Some protein surfaces are greasy and some are charged, but this one is both, side by side. Exposed aromatic rings sit next to basic side chains, and beside them runs a glycine-containing loop whose backbone offers polar groups that want hydrogen-bonding partners. A binder has to bury the rings without stranding the charges, and it has to reach that loop with the right polar group at the right length. Our target is a YdhG-like domain-containing protein from Bacteria, and our binder is a nanobody, a single antibody domain that makes contact mostly through three loops, CDR1, CDR2 and CDR3.

Nothing here has been measured in a lab: the structures come from a prediction model, and each effect is called from that model's own score for the interface.

Here are the two chains, numbered sequentially from the first residue shown rather than by an antibody scheme.

Target: MVEVNAGKWFDSVATDQQPIADRLRQLVFATVPCAVEEIKWSRPCYKVGGKLFCYLQTAKSHVTLGFQNGTSLDDPYGLLEGTGKDMRHTKIRSSAEINEVALLEQAAR

Starting binder: EVQLVESGGGLVQPGGSLRLSCAASGFTEDINYYAWFRQAPGKEREFVAESFWGVPTYYGASVVGRFTMSRDDSKNTVYLQMNSLRAEDTAVYYCAADTDPDFDDFSLYWGQGTLVTVSS

Structure prediction before any mutation:
Amino acid sequence: MVEVNAGKWFDSVATDQQPIADRLRQLVFATVPCAVEEIKWSRPCYKVGGKLFCYLQTAKSHVTLGFQNGTSLDDPYGLLEGTGKDMRHTKIRSSAEINEVALLEQAAR
Amino acid sequence: EVQLVESGGGLVQPGGSLRLSCAASGFTEDINYYAWFRQAPGKEREFVAESFWGVPTYYGASVVGRFTMSRDDSKNTVYLQMNSLRAEDTAVYYCAADTDPDFDDFSLYWGQGTLVTVSS
């Protein structure tokens, strides 16, 4: 059963993280207009061609932008962190300046 | 050194209640993720509940409606309130945590566990 209610998820984000989450959502769709948004495991997940490429997750001091195949991404700014087999993530602490467009373009290919 | 220490386990009669605690120390960044798992003798580890910061708690089907997970981020402590306990809830309960887990490798930090026995 698919109960897609991304609006409720984003409305429920804590006040401090809400501007960051909203900006990242906008950035995903601006970068990958054909992305399909689905709430899975309490987080927005983004697919293209039926394949997950990124997700968002809230944290106390940031919003996490995660990449399914993060080890395959070219990361010249050193934004990616994590110890997963293929997954990597980056932490977004401000909505003002986000350098993750290139990562999103690569992840969606 | 990261440590997770569970407490509050013990012997309780069916229908009774217990409250488990898990105190985390040694993390240099905010802990975003907590979870409770349990393992009964001769069985595989079973998911009980998980909490990402700022998102409602998700519960396993066997405990939903009876168990309540909460967290106190100022103390790096998570709790499991267990009500209406049944014999099948007998298990060692484990706390798990991480700052920003990447779930394709399941490398969480784990506690040593606390035993809960539900018996008359």
């Amino acid at each position: 059963m698919v109960e897609v209610n991304a609006g409720k998820w984003f409305d429920s984000v804590a006040t401090d993280q809400q501007p960051i989450a909203d900006r990242l959502r906008q950035l995903v769709f601006a970068t990958v207009p054909c992305a399909v948004e689905e709430i899975k495991w309490s987080r927005p997940c983004y697919k293209v061609g039926g394949k997950l490429f990124c997700y968002l997750q809230t944290a106390k001091s940031h919003v996490t932008l995660g990449f399914q195949n993060g080890t395959s991404l070219d990361d010249p700014y050193g934004l990616l962190e994590g110890t997963g087999k293929d997954m990597r993530h980056t932490k977004i602490r401000s909505s003002a300046e986000i350098n993750e467009v290139a990562l999103l373009e690569q992840a969606a290919r | 050194e990261v440590q997770l220490v569970e407490s509050g386990g013990g012997l309780v009669q069916p229908g009774g209640s217990l409250r488990l605690s898990c105190a985390a120390s040694g993390f240099t960044e905010d802990i975003n993720y907590y979870a409770w798992f349990r393992q009964a003798p001769g069985k595989e580890r079973e998911f009980v509940a998980e909490s990402f910061w700022g998102v409602p708690t998700y519960y396993g089907a066997s405990v939903v409606g009876r168990f309540t997970m909460s967290r106190d981020d100022s103390k790096n402590t998570v709790y499991l309130q267990m009500n209406s306990l049944r014999a099948e809830d007998t298990a060692v309960y484990y706390c798990a945590a991480d700052t920003d887990p990447d779930f394709d490798d399941f490398s969480l930090y784990w506690g040593q566990g606390t035993l809960v026995t539900v018996s008359s």

On the target, the aromatics are W9, W41 and Y55, the basic residues include R43, K60, K85 and K91, and the polar loop runs from E81 to M87. In the starting model, CDR3 of the binder covers much of this, with D100, D102, F103 and D104 all in contact, while F52 and W53 reach over from CDR2. I'll call the running best the parent sequence, and each trial edits that.

The first trial is D30E/F52W. In the binder's CDR1, D30 only grazes the target's K60 and S61; in CDR2, F52 packs against R43 and Q57. For binding to the target, D30E/F52W is predicted to be inconsequential, so the parent sequence stays. E30 now packs on K60 and hydrogen-bonds to S61, while W52 rests on the same two residues as before. One large aromatic probably does much the same job as another here.

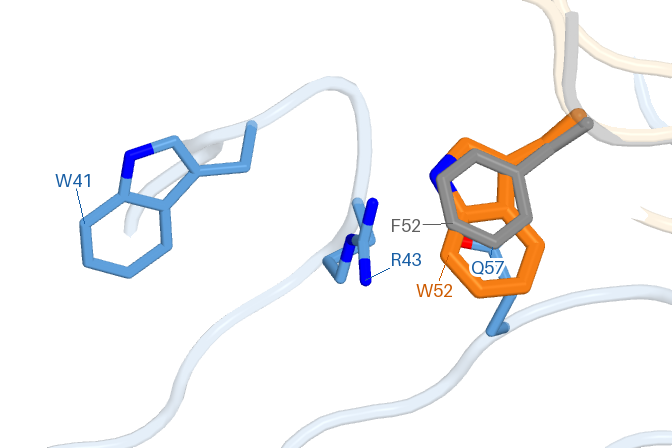
F52W in close-up, with the old side chain in gray, the new one in orange, and the target's W41, R43 and Q57 in blue. The close-ups each come from a single predicted structure, whose polar contacts are dashed; the text follows the consensus of the predictions, so the two can differ.

Next comes F52L/V55G/D104G. F52 we know. V55, also in CDR2, lies lightly against W9, S42, Q57 and T58. In CDR3, D104 packs on G84, K85 and M87, and its side chain hydrogen-bonds to the backbone of K85, D86 and M87, even with the like charge of D86 close by. The predicted effect of F52L/V55G/D104G on binding is negative, and the parent sequence is kept. The model no longer places these residues with confidence, so there are no new contacts to read. Glycine has no side chain to make D104's hydrogen bonds, which may be part of it, but three edits moved together.

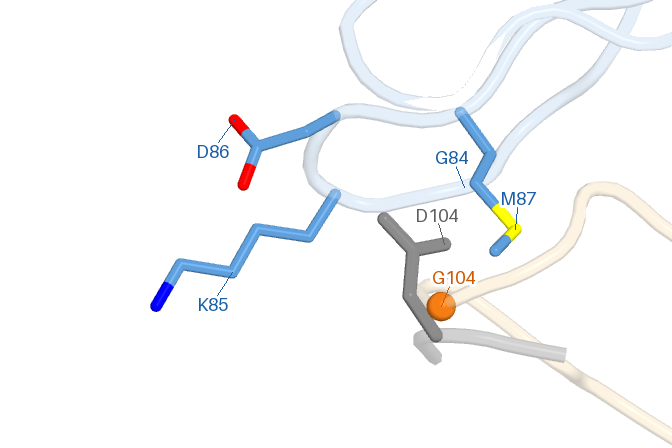
D104G laid onto the parent's pose, near the target's G84, K85, D86 and M87.

The next trial stays in CDR3: D100S/F103Y/D105G. D100 hydrogen-bonds to H62 and T64, packs on H89 and forms a salt bridge with K91. F103 packs on R43, and D105 packs on G84. Applied to the parent sequence, D100S/F103Y/D105G is computed to be binding-neutral, so nothing is carried forward. S100 keeps only a hydrogen bond to H89. Y103 packs on R43, Y55 and M87 and hydrogen-bonds to R43 and Q57, while G105 just skims the loop. Perhaps the tyrosine's gains offset the aspartate's losses, though the trial can't separate them.

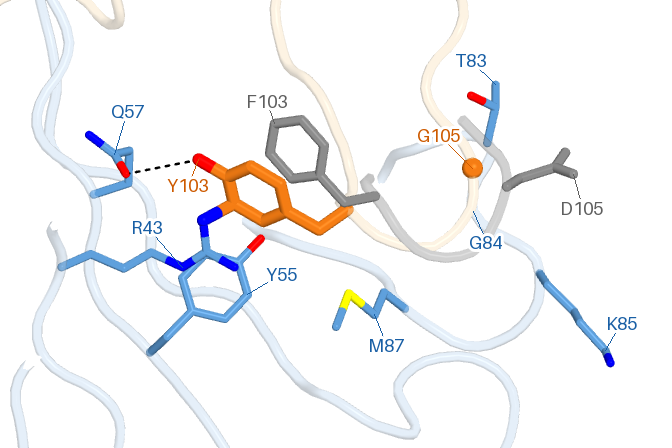
F103Y and D105G beside the target's R43, Y55, Q57, T83, G84, K85 and M87.

Now D105N/S107K, both in CDR3. D105 packs on G84, and S107 has no lasting contact with the target. Computed scoring of D105N/S107K against the target places it above the parent sequence, so N105 and K107 are carried forward. N105 hydrogen-bonds to the backbone of T83 and packs on G84 and K85; K107 comes only marginally close to T83. An uncharged amide may suit this stretch of backbone better than a carboxylate, but the two edits share the credit.

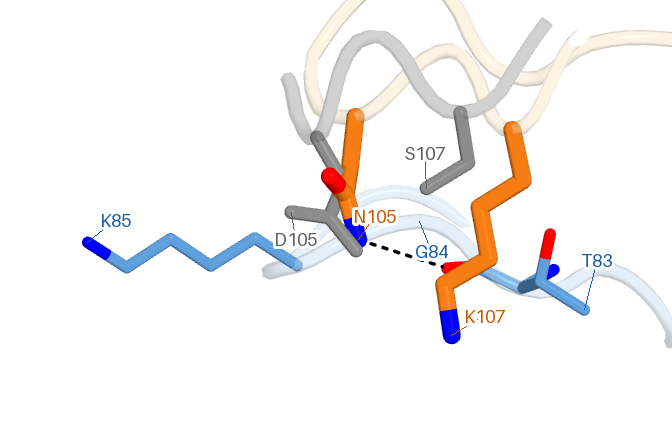
D105N and S107K near the target's T83, G84 and K85.

The next trial is a single edit, D104N. The parent's D104 still has its hydrogen bonds to the backbone of K85, D86 and M87. The swap keeps nearly the same size and shape but removes the negative charge. It seems, from the model, that the D104N variant binds the target far less strongly than the parent sequence, and D104 stays. The predicted placement becomes too uncertain to list new contacts. Because this edit stands alone, we can infer that the charge itself matters here.

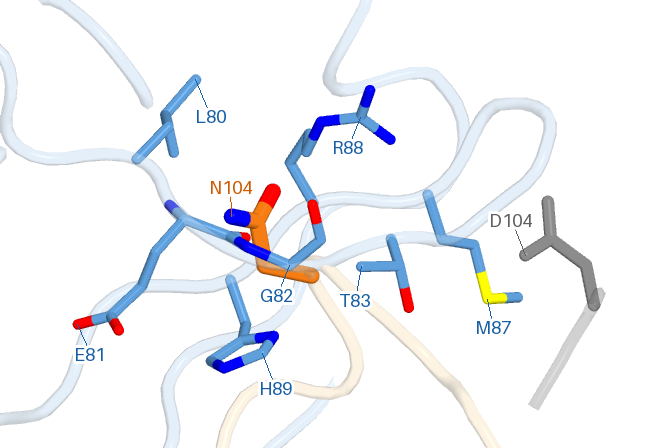
D104N laid onto the parent's pose, with the target's L80 to T83 and M87 to H89 drawn.

Next door is F103S. In the parent, F103 packs on W41, R43, Y55 and M87, so it sits right among the target's aromatic and greasy side chains. In the event of F103S, affinity for the target will probably decrease, and by a large margin; F103 is kept. Again the model gives no dependable placement for the variant. Serine is small and polar and can't fill the space of a phenyl ring, which is the likely reason.

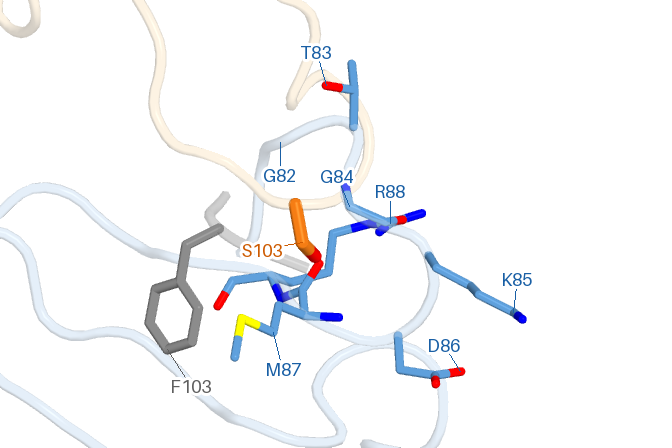
F103S laid onto the parent's pose, near the target loop from G82 to R88.

We move to CDR2 with E50D/F52G/Y58I. Neither E50 nor Y58 has a steady contact with the target, while F52 packs on R43 and Q57. For binding to the target, E50D/F52G/Y58I is predicted to be beneficial, and all three edits join the parent sequence. D50 now packs on W41 and hydrogen-bonds to S42. I58 packs on M1, V4 and S42, and G52 merely brushes S42. Framework residues F37 and F47 also settle on W41, with F47 touching M1 too. In exchange, W53 gives up A14 and Q17, and D100 no longer packs on K91. A greasy isoleucine plausibly suits M1 and V4, but we can't divide the gain among the three.

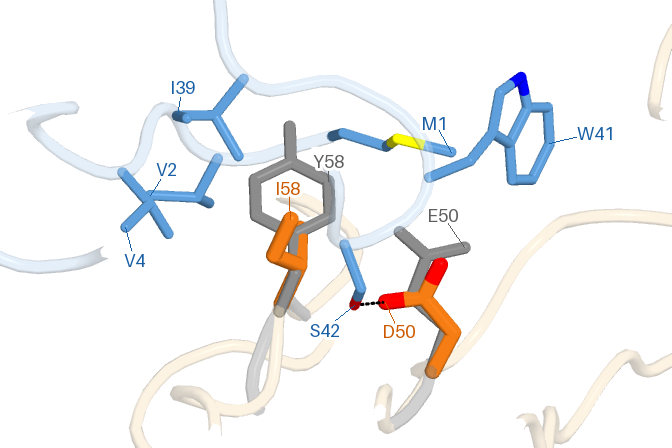
Y58I and E50D, with the old binder laid onto the new pose, near the target's M1, V2, V4, I39, W41 and S42.

Back in CDR3, the trial is N105D/F106R. N105 hydrogen-bonds to the backbone of T83 and packs on G84; F106 packs on W41. The predicted effect of N105D/F106R on binding is negative, so both residues stay as they were. D105 still reaches the loop, packing on G84 and K85 and hydrogen-bonding to the backbone of K85. R106 finds no lasting contact, and F47 comes off W41. New contacts appear elsewhere, including a salt bridge from D98 to R43, but they don't make up the difference. Losing an aromatic from W41 is a reasonable suspect, not a proven one.

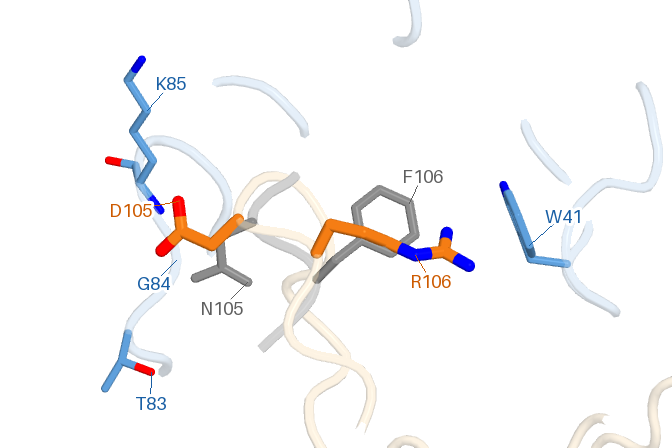
N105D and F106R near the target's W41, T83, G84 and K85.

Next, D30Y/W53E. D30 packs on K60. W53, in CDR2, packs on T58, A59 and K60, and its backbone hydrogen-bonds to T58. Applied to the parent sequence, D30Y/W53E is predicted to disfavor binding, strongly, and neither edit is kept. The model can't settle on where the changed residues go. Glutamate lacks the broad aromatic face that tryptophan lays across this patch, which may explain much of it, although D30Y came along too.

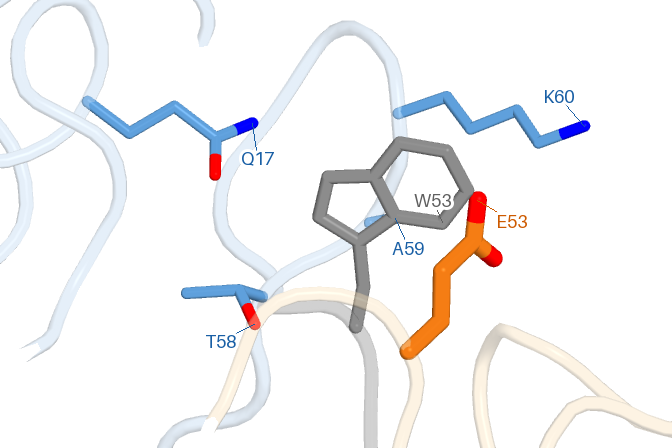
W53E near the target's Q17, T58, A59 and K60.

Now D50R/T57L/D100E. D50 packs on W41 and hydrogen-bonds to S42. T57, in CDR2, doesn't touch the target. D100 hydrogen-bonds to H62, packs on H89 and pairs with K91. Computed scoring of D50R/T57L/D100E places it far below the parent sequence, which stands. R50 keeps the hydrogen bond to S42 but not the packing on W41, and L57 still touches nothing. E100 only skims Q57 and T83. Glutamate has the same charge as aspartate, so its extra length may be what costs it the K91 pairing; how much each edit contributes stays open.

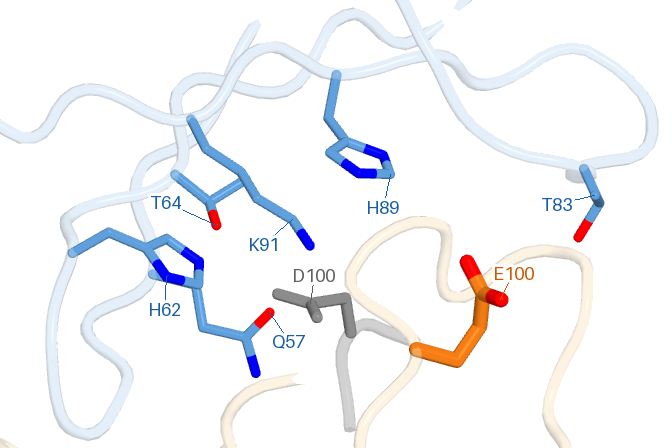
D100E near the target's Q57, H62, T64, T83, H89 and K91.

A single edit follows: T99V, in CDR3. T99 only grazes Q57. It seems, in the model's view, that the T99V variant binds the target less strongly than the parent sequence, so T99 remains. V99 has no steady contact. Around it, G54 gains a backbone-to-backbone hydrogen bond with A14 and V55 packs on V13 and T58, while W53 leaves T58 and D100 loses its hydrogen bond to H62. With gains and losses this mixed, the contacts don't really explain the result.

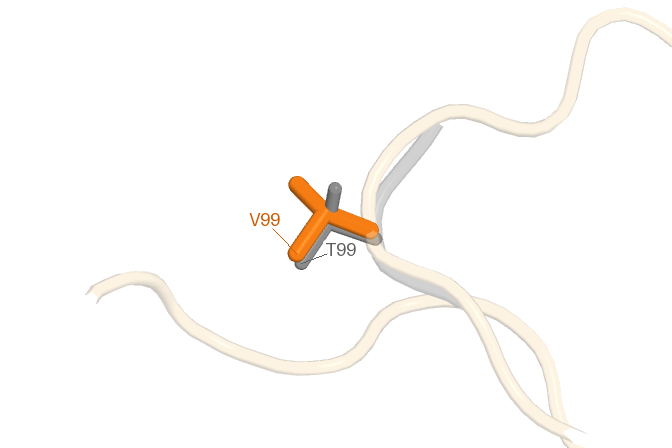
T99V in close-up, where no target residue lies close enough to be drawn.

Then D50E/D104G. D50 sits on W41 and hydrogen-bonds to S42, and D104 holds the loop backbone from K85 to M87. In the event of D50E/D104G, affinity will probably decrease, and the parent sequence is unchanged. The whole pose shifts. E50 forms a salt bridge with R43, and G104 ends up in slight contact with W41 and R43, well away from its old partners. I58 also loses V4. One new salt bridge apparently doesn't pay for the missing aspartate side chain, though the trial doesn't isolate it.

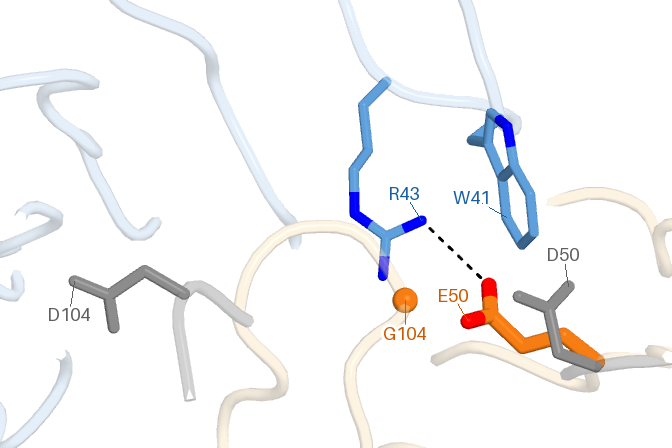
D104G and D50E, with the old binder laid onto the new pose, near the target's W41 and R43.

Next is T57V/D100W. T57 again touches nothing, and D100 has its H62, H89 and K91 contacts. For binding to the target, T57V/D100W is predicted to be harmful, and neither edit is adopted. V57 makes no contact. W100 packs on Q57 and T64 but gives up the hydrogen bond and the salt bridge. N32, in CDR1, moves from A59 to Q57. Trading charge for bulk may not suit this spot, but recall that D100S also lost the salt bridge, with no net predicted cost in its own combination. So position 100 remains unclear.

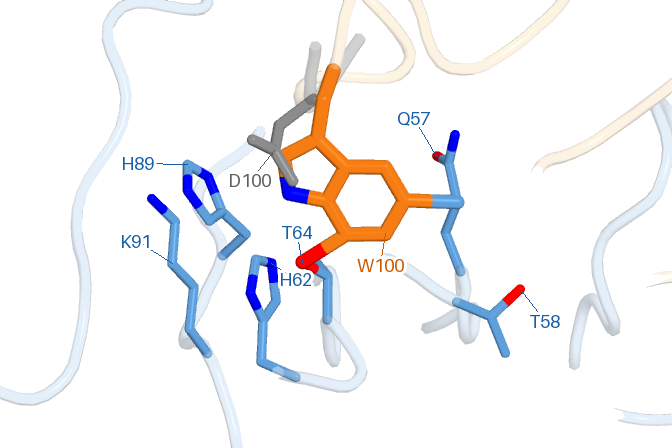
D100W near the target's Q57, T58, H62, T64, H89 and K91.

Now N32M/G54L/Y59I. N32 packs on A59 and hydrogen-bonds to the backbone of K60. G54, in CDR2, passes close to S12 and V13, and Y59 shares a backbone-to-backbone hydrogen bond with V2. The predicted effect of N32M/G54L/Y59I on binding is strongly negative, and all three stay out. The modelled pose is too uncertain to describe new contacts. Leucine adds bulk where glycine fits close to the target, so crowding is possible, but nothing here singles out one edit.

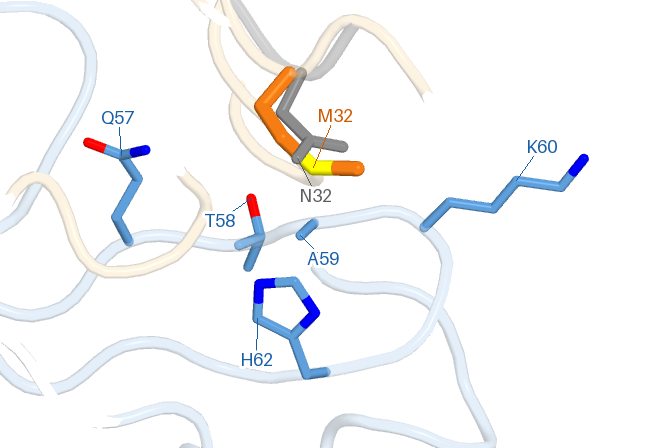
N32M laid onto the parent's pose, near the target's Q57, T58, A59, K60 and H62.

We come back to position 104 with D104E alone. D104 still packs on the loop and hydrogen-bonds to its backbone. This edit keeps the charge and adds one carbon of length. Applied to the parent sequence, D104E is predicted to disfavor binding by a large margin, so aspartate stays. The model can't place the glutamate reliably. Set beside D104N, this suggests that charge alone isn't enough and that the shorter reach matters too.

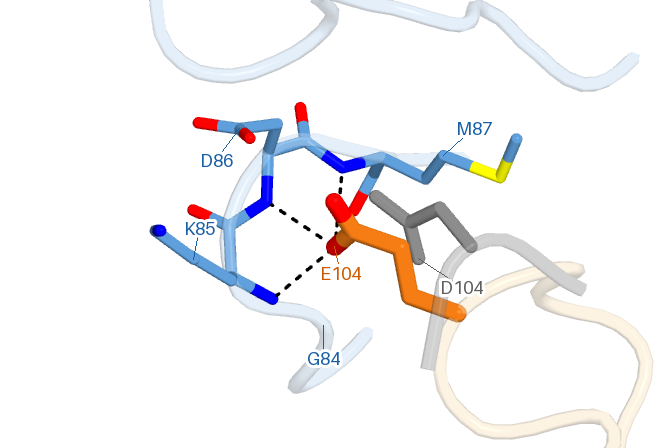
D104E near the target's G84, K85, D86 and M87.

The next trial is I58L/N105D. I58 packs on M1, V4 and S42; N105 hydrogen-bonds to the backbone of T83 and packs on G84. Computed scoring of I58L/N105D places it below the parent sequence, and both residues are retained. L58 keeps only V4, and D105 drifts to the margins of Q68 and M87. F47 also leaves W41. Leucine is just as greasy as isoleucine, so its different shape may be what costs it M1, but the second edit clouds that.

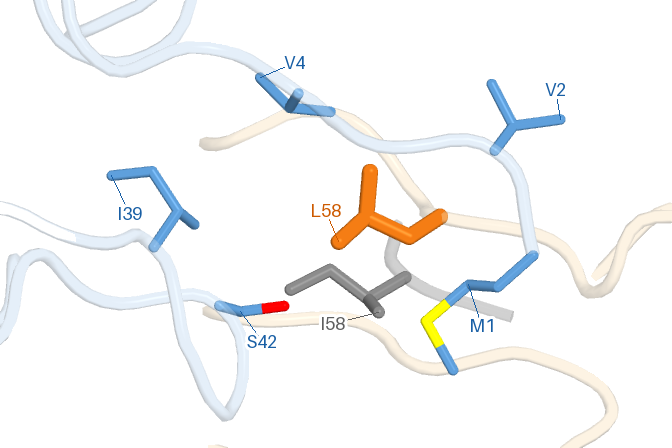
I58L near the target's M1, V2, V4, I39 and S42.

Position 57 returns by itself, as T57A. T57 makes no contact with the target. It seems, by prediction, that the T57A variant binds the target more strongly than the parent sequence, so A57 is carried forward. A57 makes no contact either. Nearby, G54 gains a backbone-to-backbone hydrogen bond with A14, V55 packs on V13, and the backbone of P101 hydrogen-bonds to Y55. Against that, D30 leaves K60, N32 loses its hydrogen bond there, and F37 leaves W41. A smaller side chain may let CDR2 settle differently, but the contacts don't prove it.

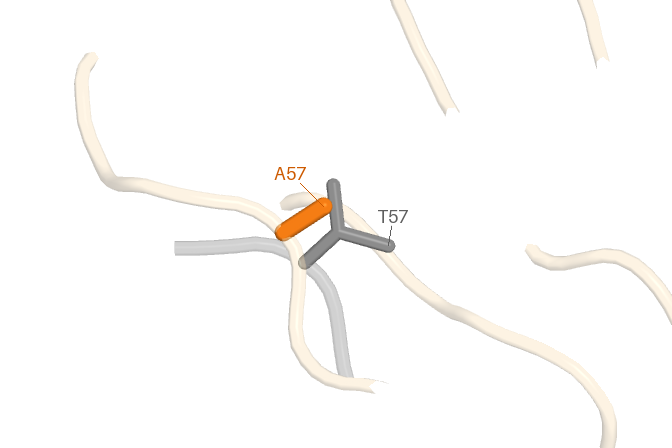
T57A in close-up, where no target residue lies close enough to be drawn.

With the new parent sequence in place, T99V gets another look. T99 now has no steady contact. In the event of T99V, affinity will probably decrease, so threonine stays. V99 grazes Q57. E29 regains a salt bridge with K91 and F37 returns to W41, but P101 loses its backbone hydrogen bond to Y55 and its packing on T64 and H89. That loss may outweigh the gains. The same edit has now come out worse in two backgrounds.

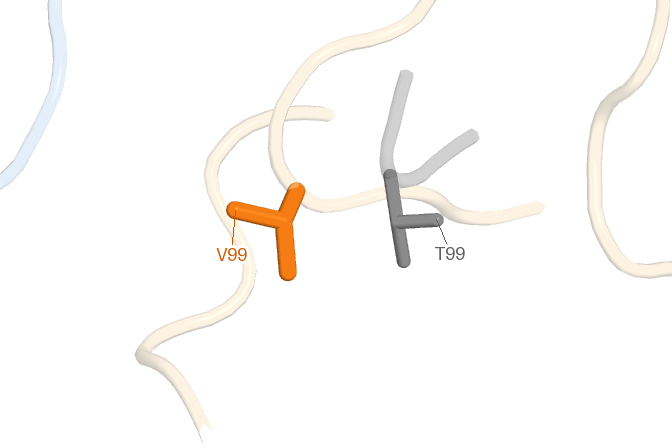
T99V in the newer parent, where no target residue lies close enough to be drawn.

Next, Y59V/D98W/D104S. Y59 lightly touches M1 and V2, D98 comes near R43, and D104 holds the backbone of K85, D86 and M87. For binding to the target, Y59V/D98W/D104S is predicted to be very harmful, and the parent sequence stands. W98 does pack on R43, and V59 still skims V2. S104, though, keeps only M87, and D50 loses its hydrogen bond to S42. Serine is shorter and uncharged, so it likely can't replace aspartate's hydrogen bonds, though it didn't act alone.

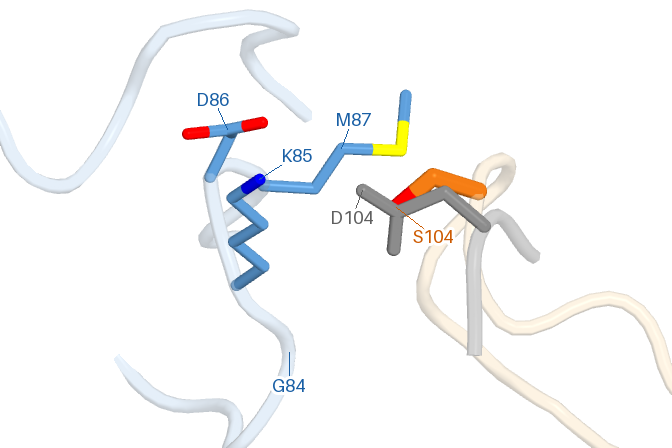
D104S near the target's G84, K85, D86 and M87.

That was the last trial, so the overall best is the parent sequence that came out of T57A. It carries D50, G52, A57, I58, N105 and K107, and it is predicted to bind far better than the starting design.

Final binder: EVQLVESGGGLVQPGGSLRLSCAASGFTEDINYYAWFRQAPGKEREFVADSGWGVPAIYGASVVGRFTMSRDDSKNTVYLQMNSLRAEDTAVYYCAADTDPDFDNFKLYWGQGTLVTVSS

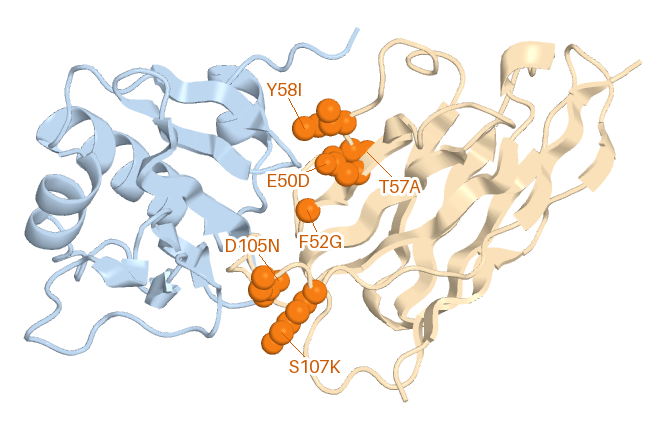
The whole predicted complex, with the target in pale blue, the binder in pale orange, and the side chains that differ from the start as orange spheres.

So what does this target want from a binder? The predictions favor, above all, an aspartate at 104, hydrogen-bonded to the loop backbone at K85, D86 and M87. Asparagine and glutamate each fail there on their own, and glycine and serine fare no better in combinations, so keep both the charge and the length. Beside it, 103 wants an aromatic against R43, Y55 and M87. Phenylalanine serves, tyrosine looks tolerable, and serine should be avoided. D102 hydrogen-bonds to T83, G84 and H89 in the final model, but it was never varied, so its value is only inferred.

In CDR2, the predictions favor keeping tryptophan at 53 over T58, A59 and K60, aspartate at 50 beside W41 and S42, and isoleucine at 58 against V4, though every test of these came in combination. Position 52 doesn't need its large aromatic once the neighbors change. At 57, which touches nothing, alanine beats threonine for reasons the contacts don't show. Threonine at 99 is worth leaving alone. Asparagine at 105 looks better than aspartate, but it was never tested by itself, and position 100 is still an open question. The broad lesson is to put aromatic and greasy side chains on the greasy patches, to match the loop's backbone with a short acid, and not to assume that a new contact makes up for a lost one.